Biochemist: The site on this thioredoxin-like fold domain-containing protein from Candidatus Hakubella thermalkaliphila combines a greasy helical face with loops that expose backbone and charged groups. How does a nanobody cover the first while satisfying the second?

The target sequence is: MVVKVFWQERCPNCPQAKALGERLEEEGLQVEYWDVRMVSGLTEAILHDVMSTPSVVLVDENEQELAAWRSTTPSYHEVRKLLVD

The starting nanobody is: QVQLVESGGGLVQAGGSLRLSCGASGTSISDLFVGWYRQASGKQRELVASISEDGETDYADSVKGRFTISRDNAKNTVYLQMNSLKPEDTAVYYCKAAEVSEYSWTLYWGQGTQVTVSS

Computed backbone of the complex, before any changes:
């Protein structure tokens, strides 16, 4: 499983999303951070139909979307719930 | 209304070439970040190539050196030139675009065009 965090500089709510990613990494999850100001980051965002920062997408090992929080950041518990179920 | 229409797909022998076109209406392509994505039957959608408003590009490793994305703002069209085609390039190809503002973007997408590469 991979957690994808879509962010950009000076985005008011992006620090919260990056902090979530850091907490999940500390617990052994694979987290990717995608800067949407970069061509590659926006390209990845569009692949997942992400339309704003911050957004968080959870995918399985086949890149199949398991959950998405578009234009928002989930709580740590919302993400953990999906990982144990 | 904004519409993206893909064209140029078809059946081609391995080693052959095709050029896909993504024509825009209802908006100017010059203001859009544009990407080509593909989905083979039973597989997830994947990046093929993208081009920014400023002409910066990104390519999937599997297509580098074989595919070229370009834009022609006068024709309001983005192209994907596909050379040295392989059977594994068989997929529906989708043009997707983003009209970017500060922290958000509006997405547009087409209905797709089938590319089939026979061995």
């Amino acid at each position: 499983m991979v957690v994808k965090v879509f962010w950009q500089e000076r985005c008011p709510n992006c620090p919260q999303a990056k902090a979530l990613g850091e907490r999940l990494e500390e617990e052994g999850l694979q987290v990717e951070y995608w800067d949407v100001r970069m061509v590659s980051g926006l390209t990845e965002a569009i692949l997942h139909d992400v339309m704003s920062t911050p957004s968080v997408v959870l995918v399985d090992e086949n890149e199949q979307e398991l959950a998405a929080w578009r234009s928002t950041t989930p709580s740590y518990h919302e993400v953990r719930k999906l990982l144990v179920d | 209304q904004v519409q993206l229409v893909e064209s140029g797909g078809g059946l081609v022998q391995a080693g052959g070439s095709l050029r896909l076109s993504c024509g825009a209406s209802g908006t100017s392509i010059s203001d859009l970040f544009v990407g080509w994505y593909r989905q083979a039957s039973g597989k997830q959608r994947e990046l093929v190539a993208s081009i920014s408003e400023d002409g910066e590009t990104d390519y999937a490793d599997s297509v580098k050196g074989r595919f070229t994305i370009s834009r022609d703002n006068a024709k309001n069209t983005v192209y994907l030139q596909m050379n040295s085609l392989k059977p594994e390039d068989t997929a529906v190809y989708y043009c997707k675009a983003a009209e970017v503002s500060e922290y958000s973007w509006t997405l547009y997408w087409g209905q797709g065009t089938q590319v089939t590469v026979s061995s």

Structural biologist: Its framework, CDR1 and CDR2 meet the helix, while CDR3 reaches into the loops. All structures and outcomes here come from computation, not measurement. Numbering is sequential along each chain and follows no antibody scheme.

Biochemist: The first step is Y103F. What does the binder's Tyr103 touch?

Structural biologist: This CDR3 residue lies against target Gln8, Arg10, Cys11 and Pro12, and hydrogen-bonds to the backbones of Arg10 and Thr53. With Phe, predicted affinity is about the same, so the starting design stays. Only the Arg10 hydrogen bond disappears, suggesting that the hydroxyl adds little.

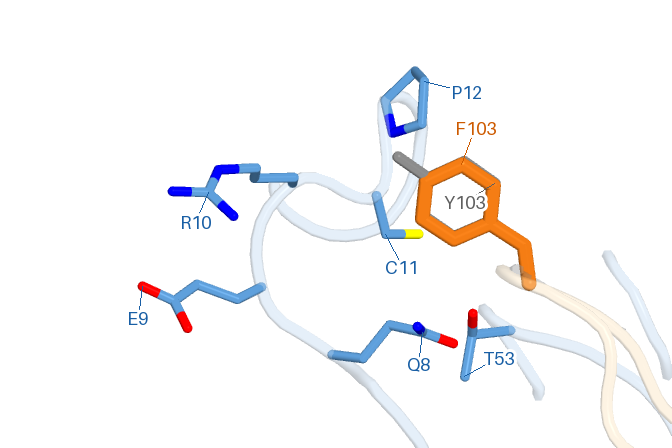
Y103F beside target Gln8 to Pro12 and Thr53, with the old side chain gray, the new one orange and target residues blue. Here and below, any dashes link polar atoms that lie close in one sampled model; the text counts only contacts that most of the models share.

Biochemist: What about D58F in CDR2, where Asp58 touches target Ser40?

Structural biologist: It ranks higher and becomes the best design so far. Phe58 reaches target Val39 and Thr43 as well as Ser40. A ring probably covers their methyl groups better than a carboxylate, which prefers water.

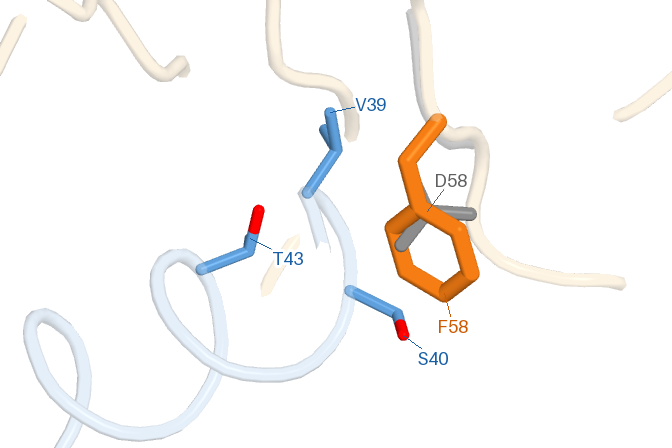
D58F with target Val39, Ser40 and Thr43.

Biochemist: Next come S52Y, Y103F and L107T. Binder Ser52 grazes target Val39, and Leu107 in CDR3 meets target Ile46, Asp49 and Met51.

Structural biologist: Predicted binding is weaker. Tyr52 contacts target Val39 and Leu42, but Thr107 keeps only Ile46. Since Y103F alone is neutral, I suspect the other edits, perhaps through the lost leucine packing.

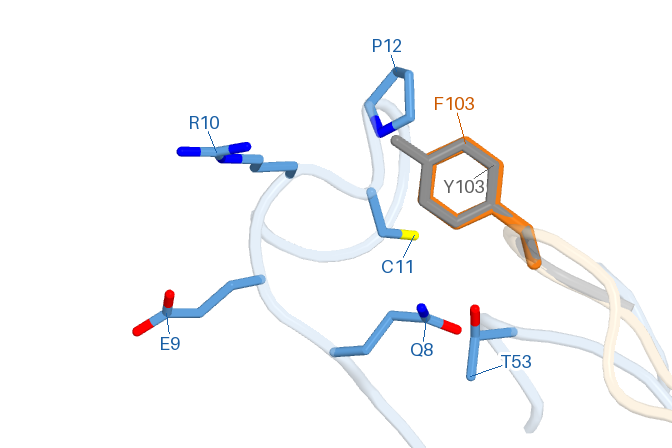
Y103F with target Gln8 to Pro12 and Thr53.

Biochemist: And S52N alone, at that CDR2 position near target Val39?

Structural biologist: The ranking hardly moves, and the edit is not kept. Asn52 rests against Val39, and binder Arg45 gains a hydrogen bond to target Leu47's backbone, but these additions bring no evident benefit.

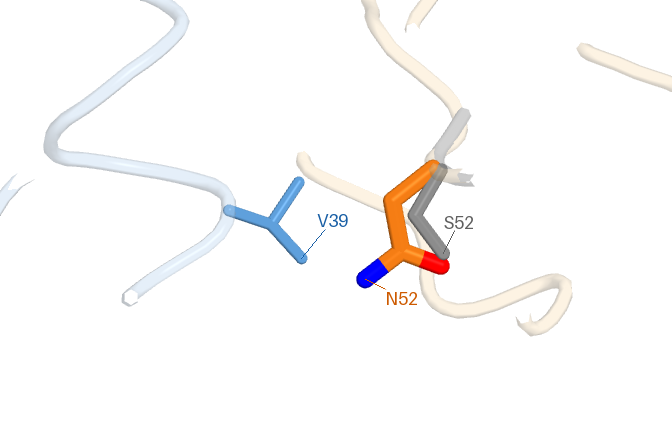
S52N beside target Val39.

Biochemist: F33I changes a CDR1 ring that spans target Val39, Leu42, Thr43 and Ile46. What happens?

Structural biologist: Predicted affinity is far lower. Ile33 retains Val39 and Leu42 but loses Thr43 and Ile46. The shorter, branched side chain apparently cannot bridge successive turns of the helix.

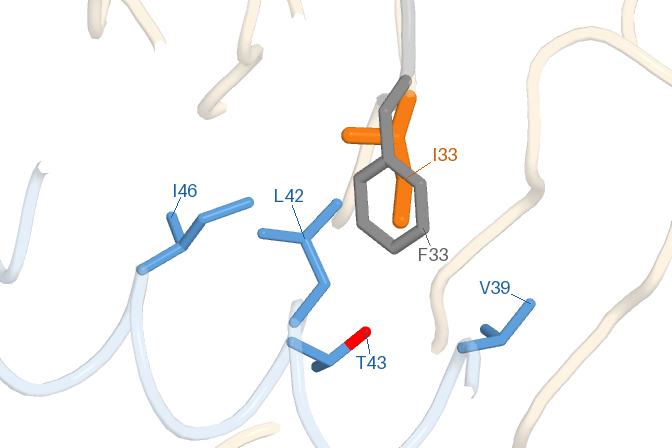
F33I with target Val39, Leu42, Thr43 and Ile46.

Biochemist: Now F58Y, K96L and A98P. Phe58 covers the helix; in CDR3, Lys96 touches target Ile46 and forms a salt bridge with Asp49, while Ala98 brushes Ile46.

Structural biologist: This comes out far behind in the prediction. Tyr58 only grazes target Val39, Leu96 loses the salt bridge, and Pro98 skims target Leu42. Binder Phe33 and Tyr37 also lose target Thr43. The helix may sit differently, though no single edit can be blamed.

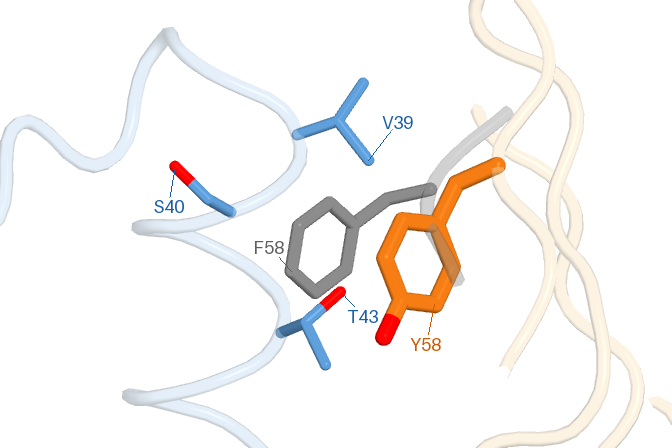
F58Y with target Val39, Ser40 and Thr43.

Biochemist: What does Y103S do, given that the ring lies along the target's Gln8 to Pro12 loop?

Structural biologist: It ranks lower. Ser103 keeps the backbone hydrogen bond with target Thr53 but none of the loop packing, so the side chain's bulk seems to contribute.

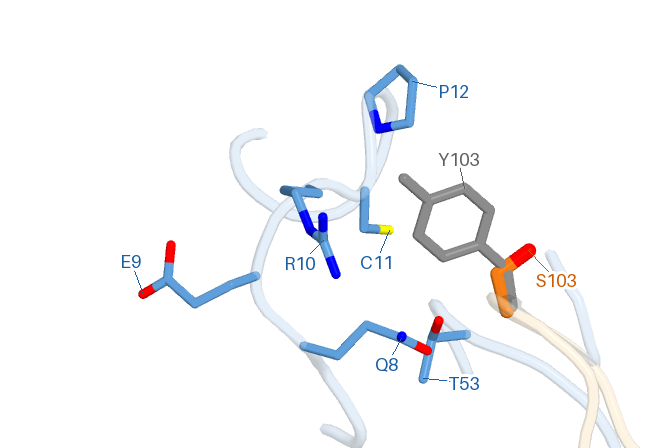
Y103S with target Gln8 to Pro12 and Thr53.

Biochemist: Take F33V, S50W and L107V. Binder Phe33 and Leu107 both touch target Ile46, and Ser50 in CDR2 hydrogen-bonds to target Thr43.

Structural biologist: Predicted binding is much weaker. Trp50 still bonds to Thr43 and adds target Val39, but Val33 loses Thr43 and Ile46, and Val107 loses target Asp49. Binder Tyr37, Leu47 and Glu56 shed helix contacts too. Judging from F33I, shortening residue 33 plausibly contributes.

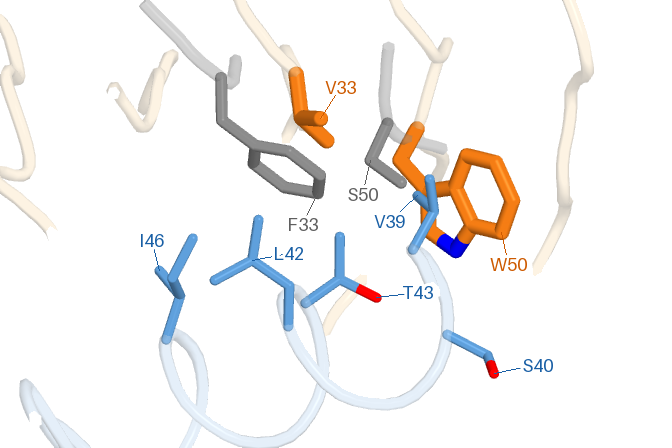
F33V and S50W with target Val39, Ser40, Leu42, Thr43 and Ile46.

Biochemist: How about F33L, at the same ring across the helix?

Structural biologist: That ranks far lower. Like isoleucine, Leu33 reaches only target Val39 and Leu42. Hydrophobicity appears insufficient without the ring's reach and shape.

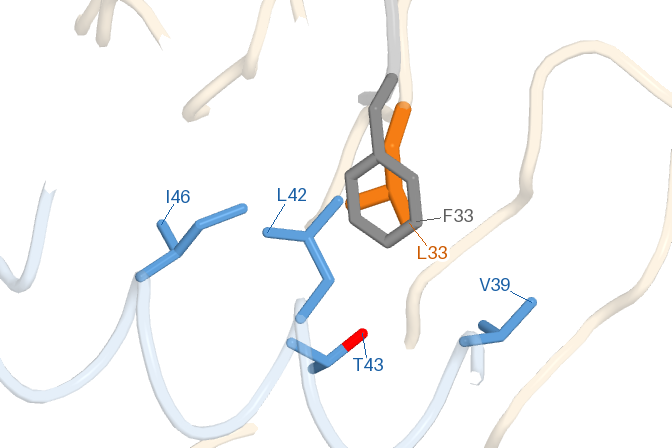
F33L with target Val39, Leu42, Thr43 and Ile46.

Biochemist: Y103F comes up again, at the ring beside target Arg10, now as a single edit with Phe58 present.

Structural biologist: Predicted affinity is essentially unchanged, and the best design so far still carries only D58F. Again the loop packing survives, and the hydrogen bond to Arg10 looks dispensable.

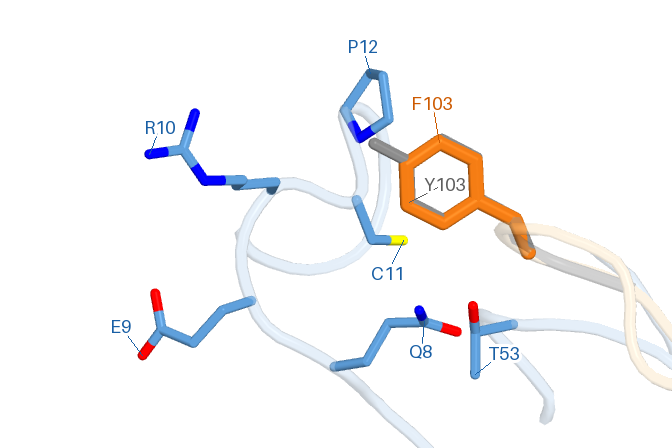
Y103F beside target Gln8 to Pro12 and Thr53.

Biochemist: What about E99R, S101G and Y103F? Tyr103 lies on that loop, but its CDR3 neighbors Glu99 and Ser101 have no lasting target contact.

Structural biologist: The combination comes out ahead in the prediction, and all three edits join the best design so far. Arg99 makes no persistent contact, Gly101 brushes target Arg37, and Phe103 keeps the loop packing. The contacts do not explain the gain. Altered charge or CDR3 flexibility might, but neither is tested separately.

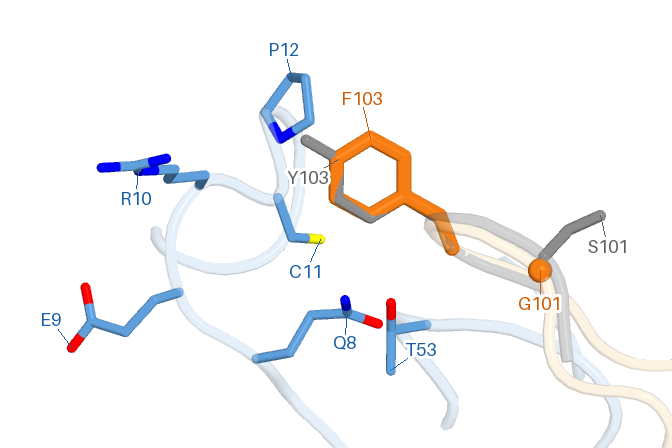
Y103F and S101G with target Gln8 to Pro12 and Thr53.

Biochemist: Next are F33M, F103W and S104L, changing the rings on the helix and loop, plus a CDR3 serine touching target Ser52.

Structural biologist: Predicted affinity is much lower. Met33 misses target Ile46, Trp103 loses target Pro12 and the Thr53 backbone bond, and Leu104 shifts to target Met51. Both helix coverage and CDR3 placement may suffer.

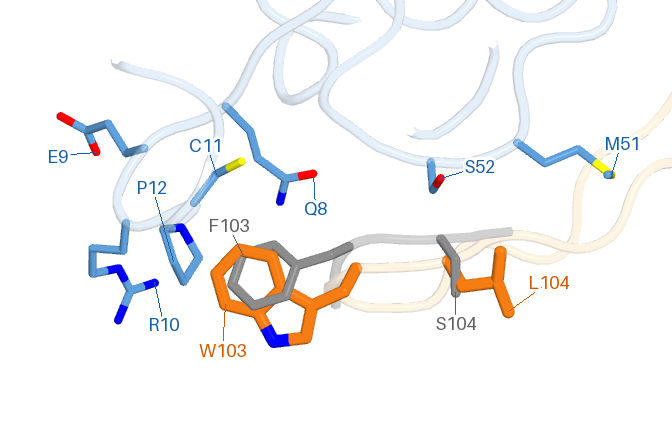
F103W and S104L with target Gln8 to Pro12, Met51 and Ser52.

Biochemist: And F103L alone, where the ring meets target Gln8, Arg10, Cys11 and Pro12?

Structural biologist: It ranks about level, so Phe103 stays. Leucine keeps target Gln8, Cys11 and the Thr53 backbone bond. Set beside serine's result, this suggests that some nonpolar packing matters here, but aromaticity is optional.

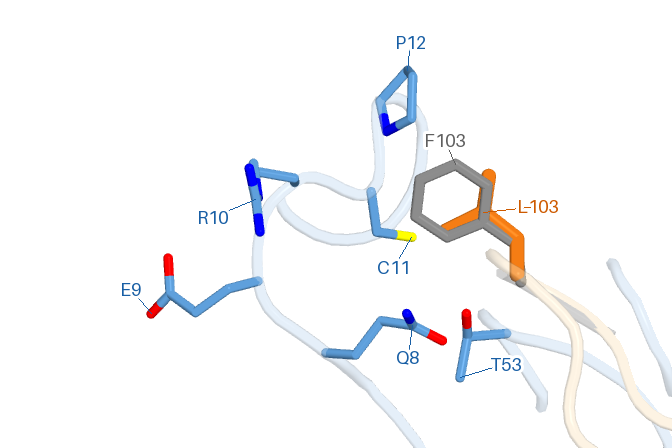
F103L with target Gln8 to Pro12 and Thr53.

Biochemist: Then G101S, F103Y and S104G, at residues lying by target Arg37, the Cys11 loop and Ser52, respectively?

Structural biologist: The variant falls behind in the prediction. Ser101 has no stable contact, Tyr103 leaves the loop and only skims target Ser52, and Gly104 grazes target Met51 and Ser52. Earlier designs hold the loop with Ser101 and Tyr103, so Gly104 may be loosening CDR3.

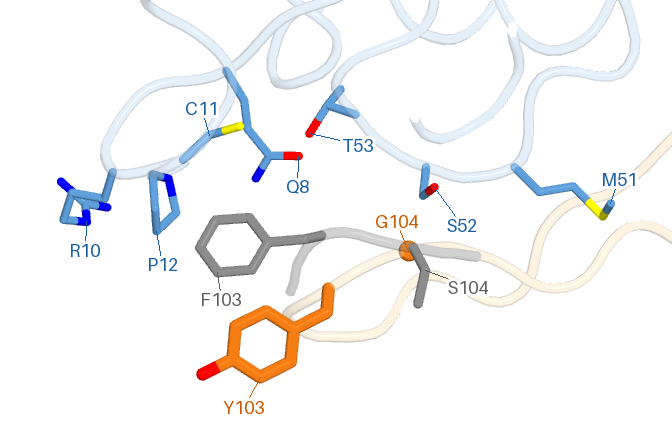
F103Y and S104G with target Gln8, Arg10 to Pro12 and Met51 to Thr53.

Biochemist: E56D shortens a CDR2 side chain resting on target Val39. Does that register?

Structural biologist: Predicted binding is about as strong, and Glu56 stays. Asp56 scarcely reaches Val39, suggesting that this contact is a minor one.

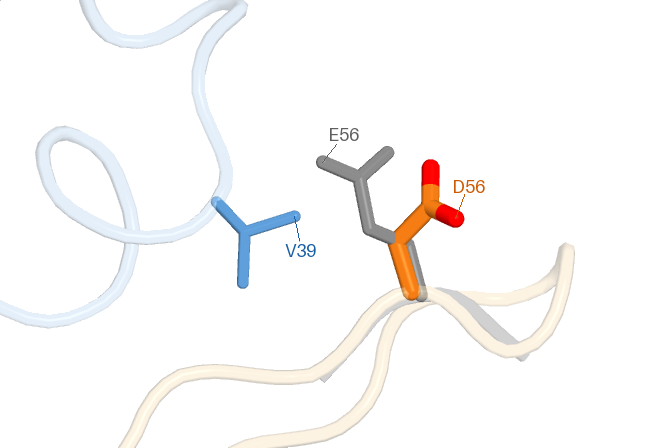
E56D beside target Val39.

Biochemist: Consider V100E, F103V and W105E. Besides Phe103's loop contacts, what is involved?

Structural biologist: Binder Val100 brushes target Arg37 and Leu42. Trp105 nestles among target Val36, Leu42 and Val50 through Thr53, hydrogen-bonding to the backbones of Val50 and Met51. The variant ranks far lower. Its placement is too uncertain to describe new contacts. Putting a charge into tryptophan's largely nonpolar niche is a likely cause, though the edits are not separated.

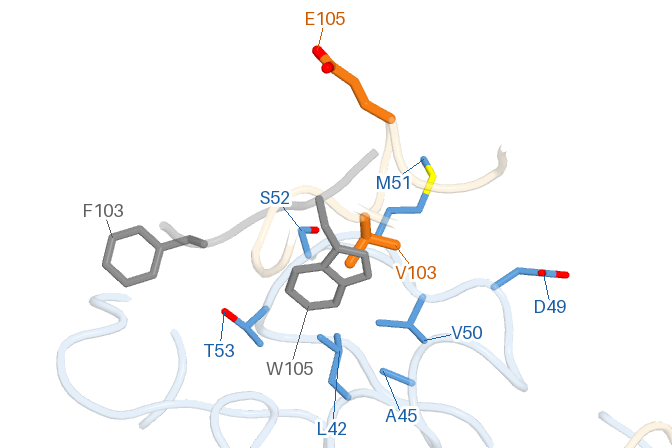
F103V and W105E laid onto the earlier design's pose, with target Leu42, Ala45 and Asp49 to Thr53.

Biochemist: What of E56F, F103N and S104W, whose current residues touch target Val39, the Cys11 loop and Ser52?

Structural biologist: Predicted affinity is lower. Phe56 only grazes Val39, and Trp104 still meets Ser52. Asn103 hydrogen-bonds to the backbones of target Arg10 and Thr53 but loses the packing. That echoes serine at this position, although the other edits may contribute.

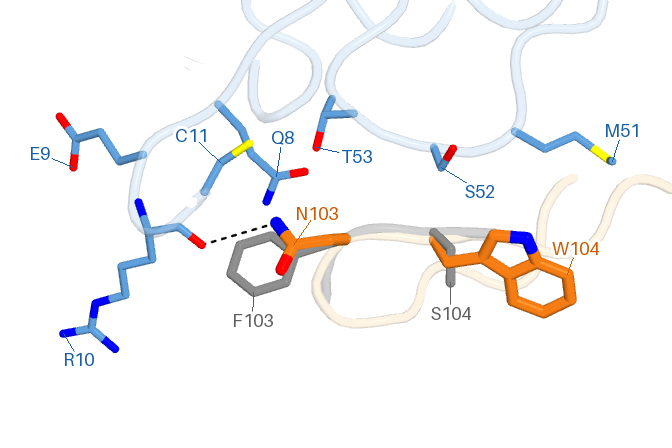
F103N and S104W with target Gln8 to Cys11 and Met51 to Thr53.

Biochemist: Now S28A, S52N and T57I. Ser28 in CDR1 has no regular contact, while binder Ser52 and Thr57 skim target Val39.

Structural biologist: The prediction is roughly a tie, and none is kept. All three positions remain peripheral, which may explain it. Elsewhere, binder Leu47 gains target Glu44, and binder Phe33 loses Val39.

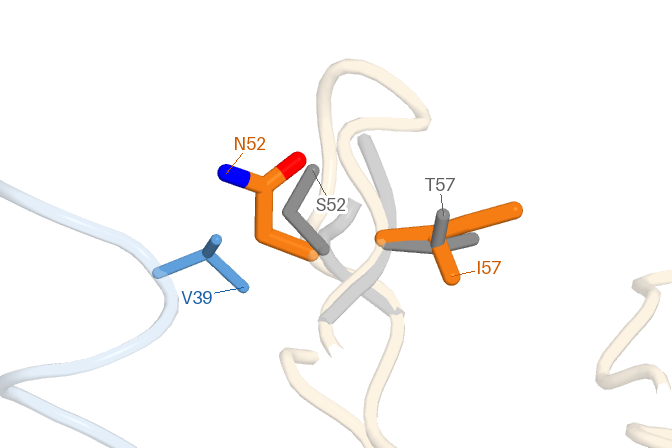
S52N and T57I beside target Val39.

Biochemist: And G101V, F103L and L107F? Gly101 grazes target Arg37, Phe103 covers the loop, and Leu107 meets target Ile46, Asp49 and Met51.

Structural biologist: Predicted binding is far weaker. Val101 has no lasting contact, Leu103 behaves as it does alone, and Phe107 adds target Val50. The contacts leave the drop unexplained. With F103L neutral by itself, backbone strain at 101 or crowding at 107 is possible.

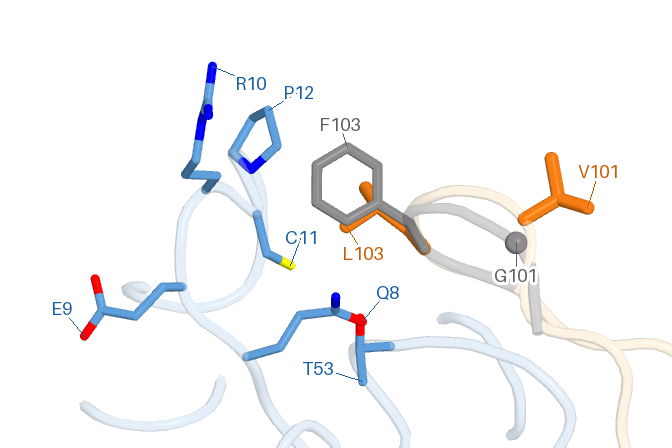
F103L and G101V with target Gln8 to Pro12 and Thr53.

Biochemist: Which design is best overall?

Structural biologist: The one carrying D58F, E99R, S101G and Y103F. It ranks far higher than the start, and its interface is confidently predicted.

Its sequence is: QVQLVESGGGLVQAGGSLRLSCGASGTSISDLFVGWYRQASGKQRELVASISEDGETFYADSVKGRFTISRDNAKNTVYLQMNSLKPEDTAVYYCKAARVGEFSWTLYWGQGTQVTVSS

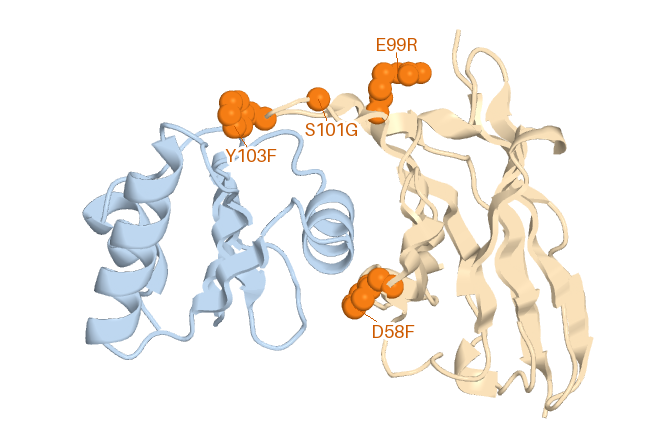
The final complex, with the target pale blue, the binder pale orange and side chains that differ from the start as orange spheres.

Biochemist: So what does this target want from a binder?

Structural biologist: The predictions favor phenylalanines at binder positions 33 and 58, covering the target helix from Val39 to Ile46. Binder Tyr37 and Ser50 supply hydrogen bonds to target Thr43. In CDR3, the favored design keeps Trp105 and Leu107 against the target's Met51 loop, with serine at 104, although those positions change only in combinations. Position 103 suits Phe, Tyr or Leu, with its backbone paired to target Thr53. Arg99 and Gly101 are favored as part of a group, for uncertain reasons.

The predictions argue against aliphatic replacements at 33 and small polar residues at 103 and, less directly, against a charge at 105 or glycine at 104. They favor well-fitted nonpolar coverage that preserves backbone pairing over simply adding contacts at the rim.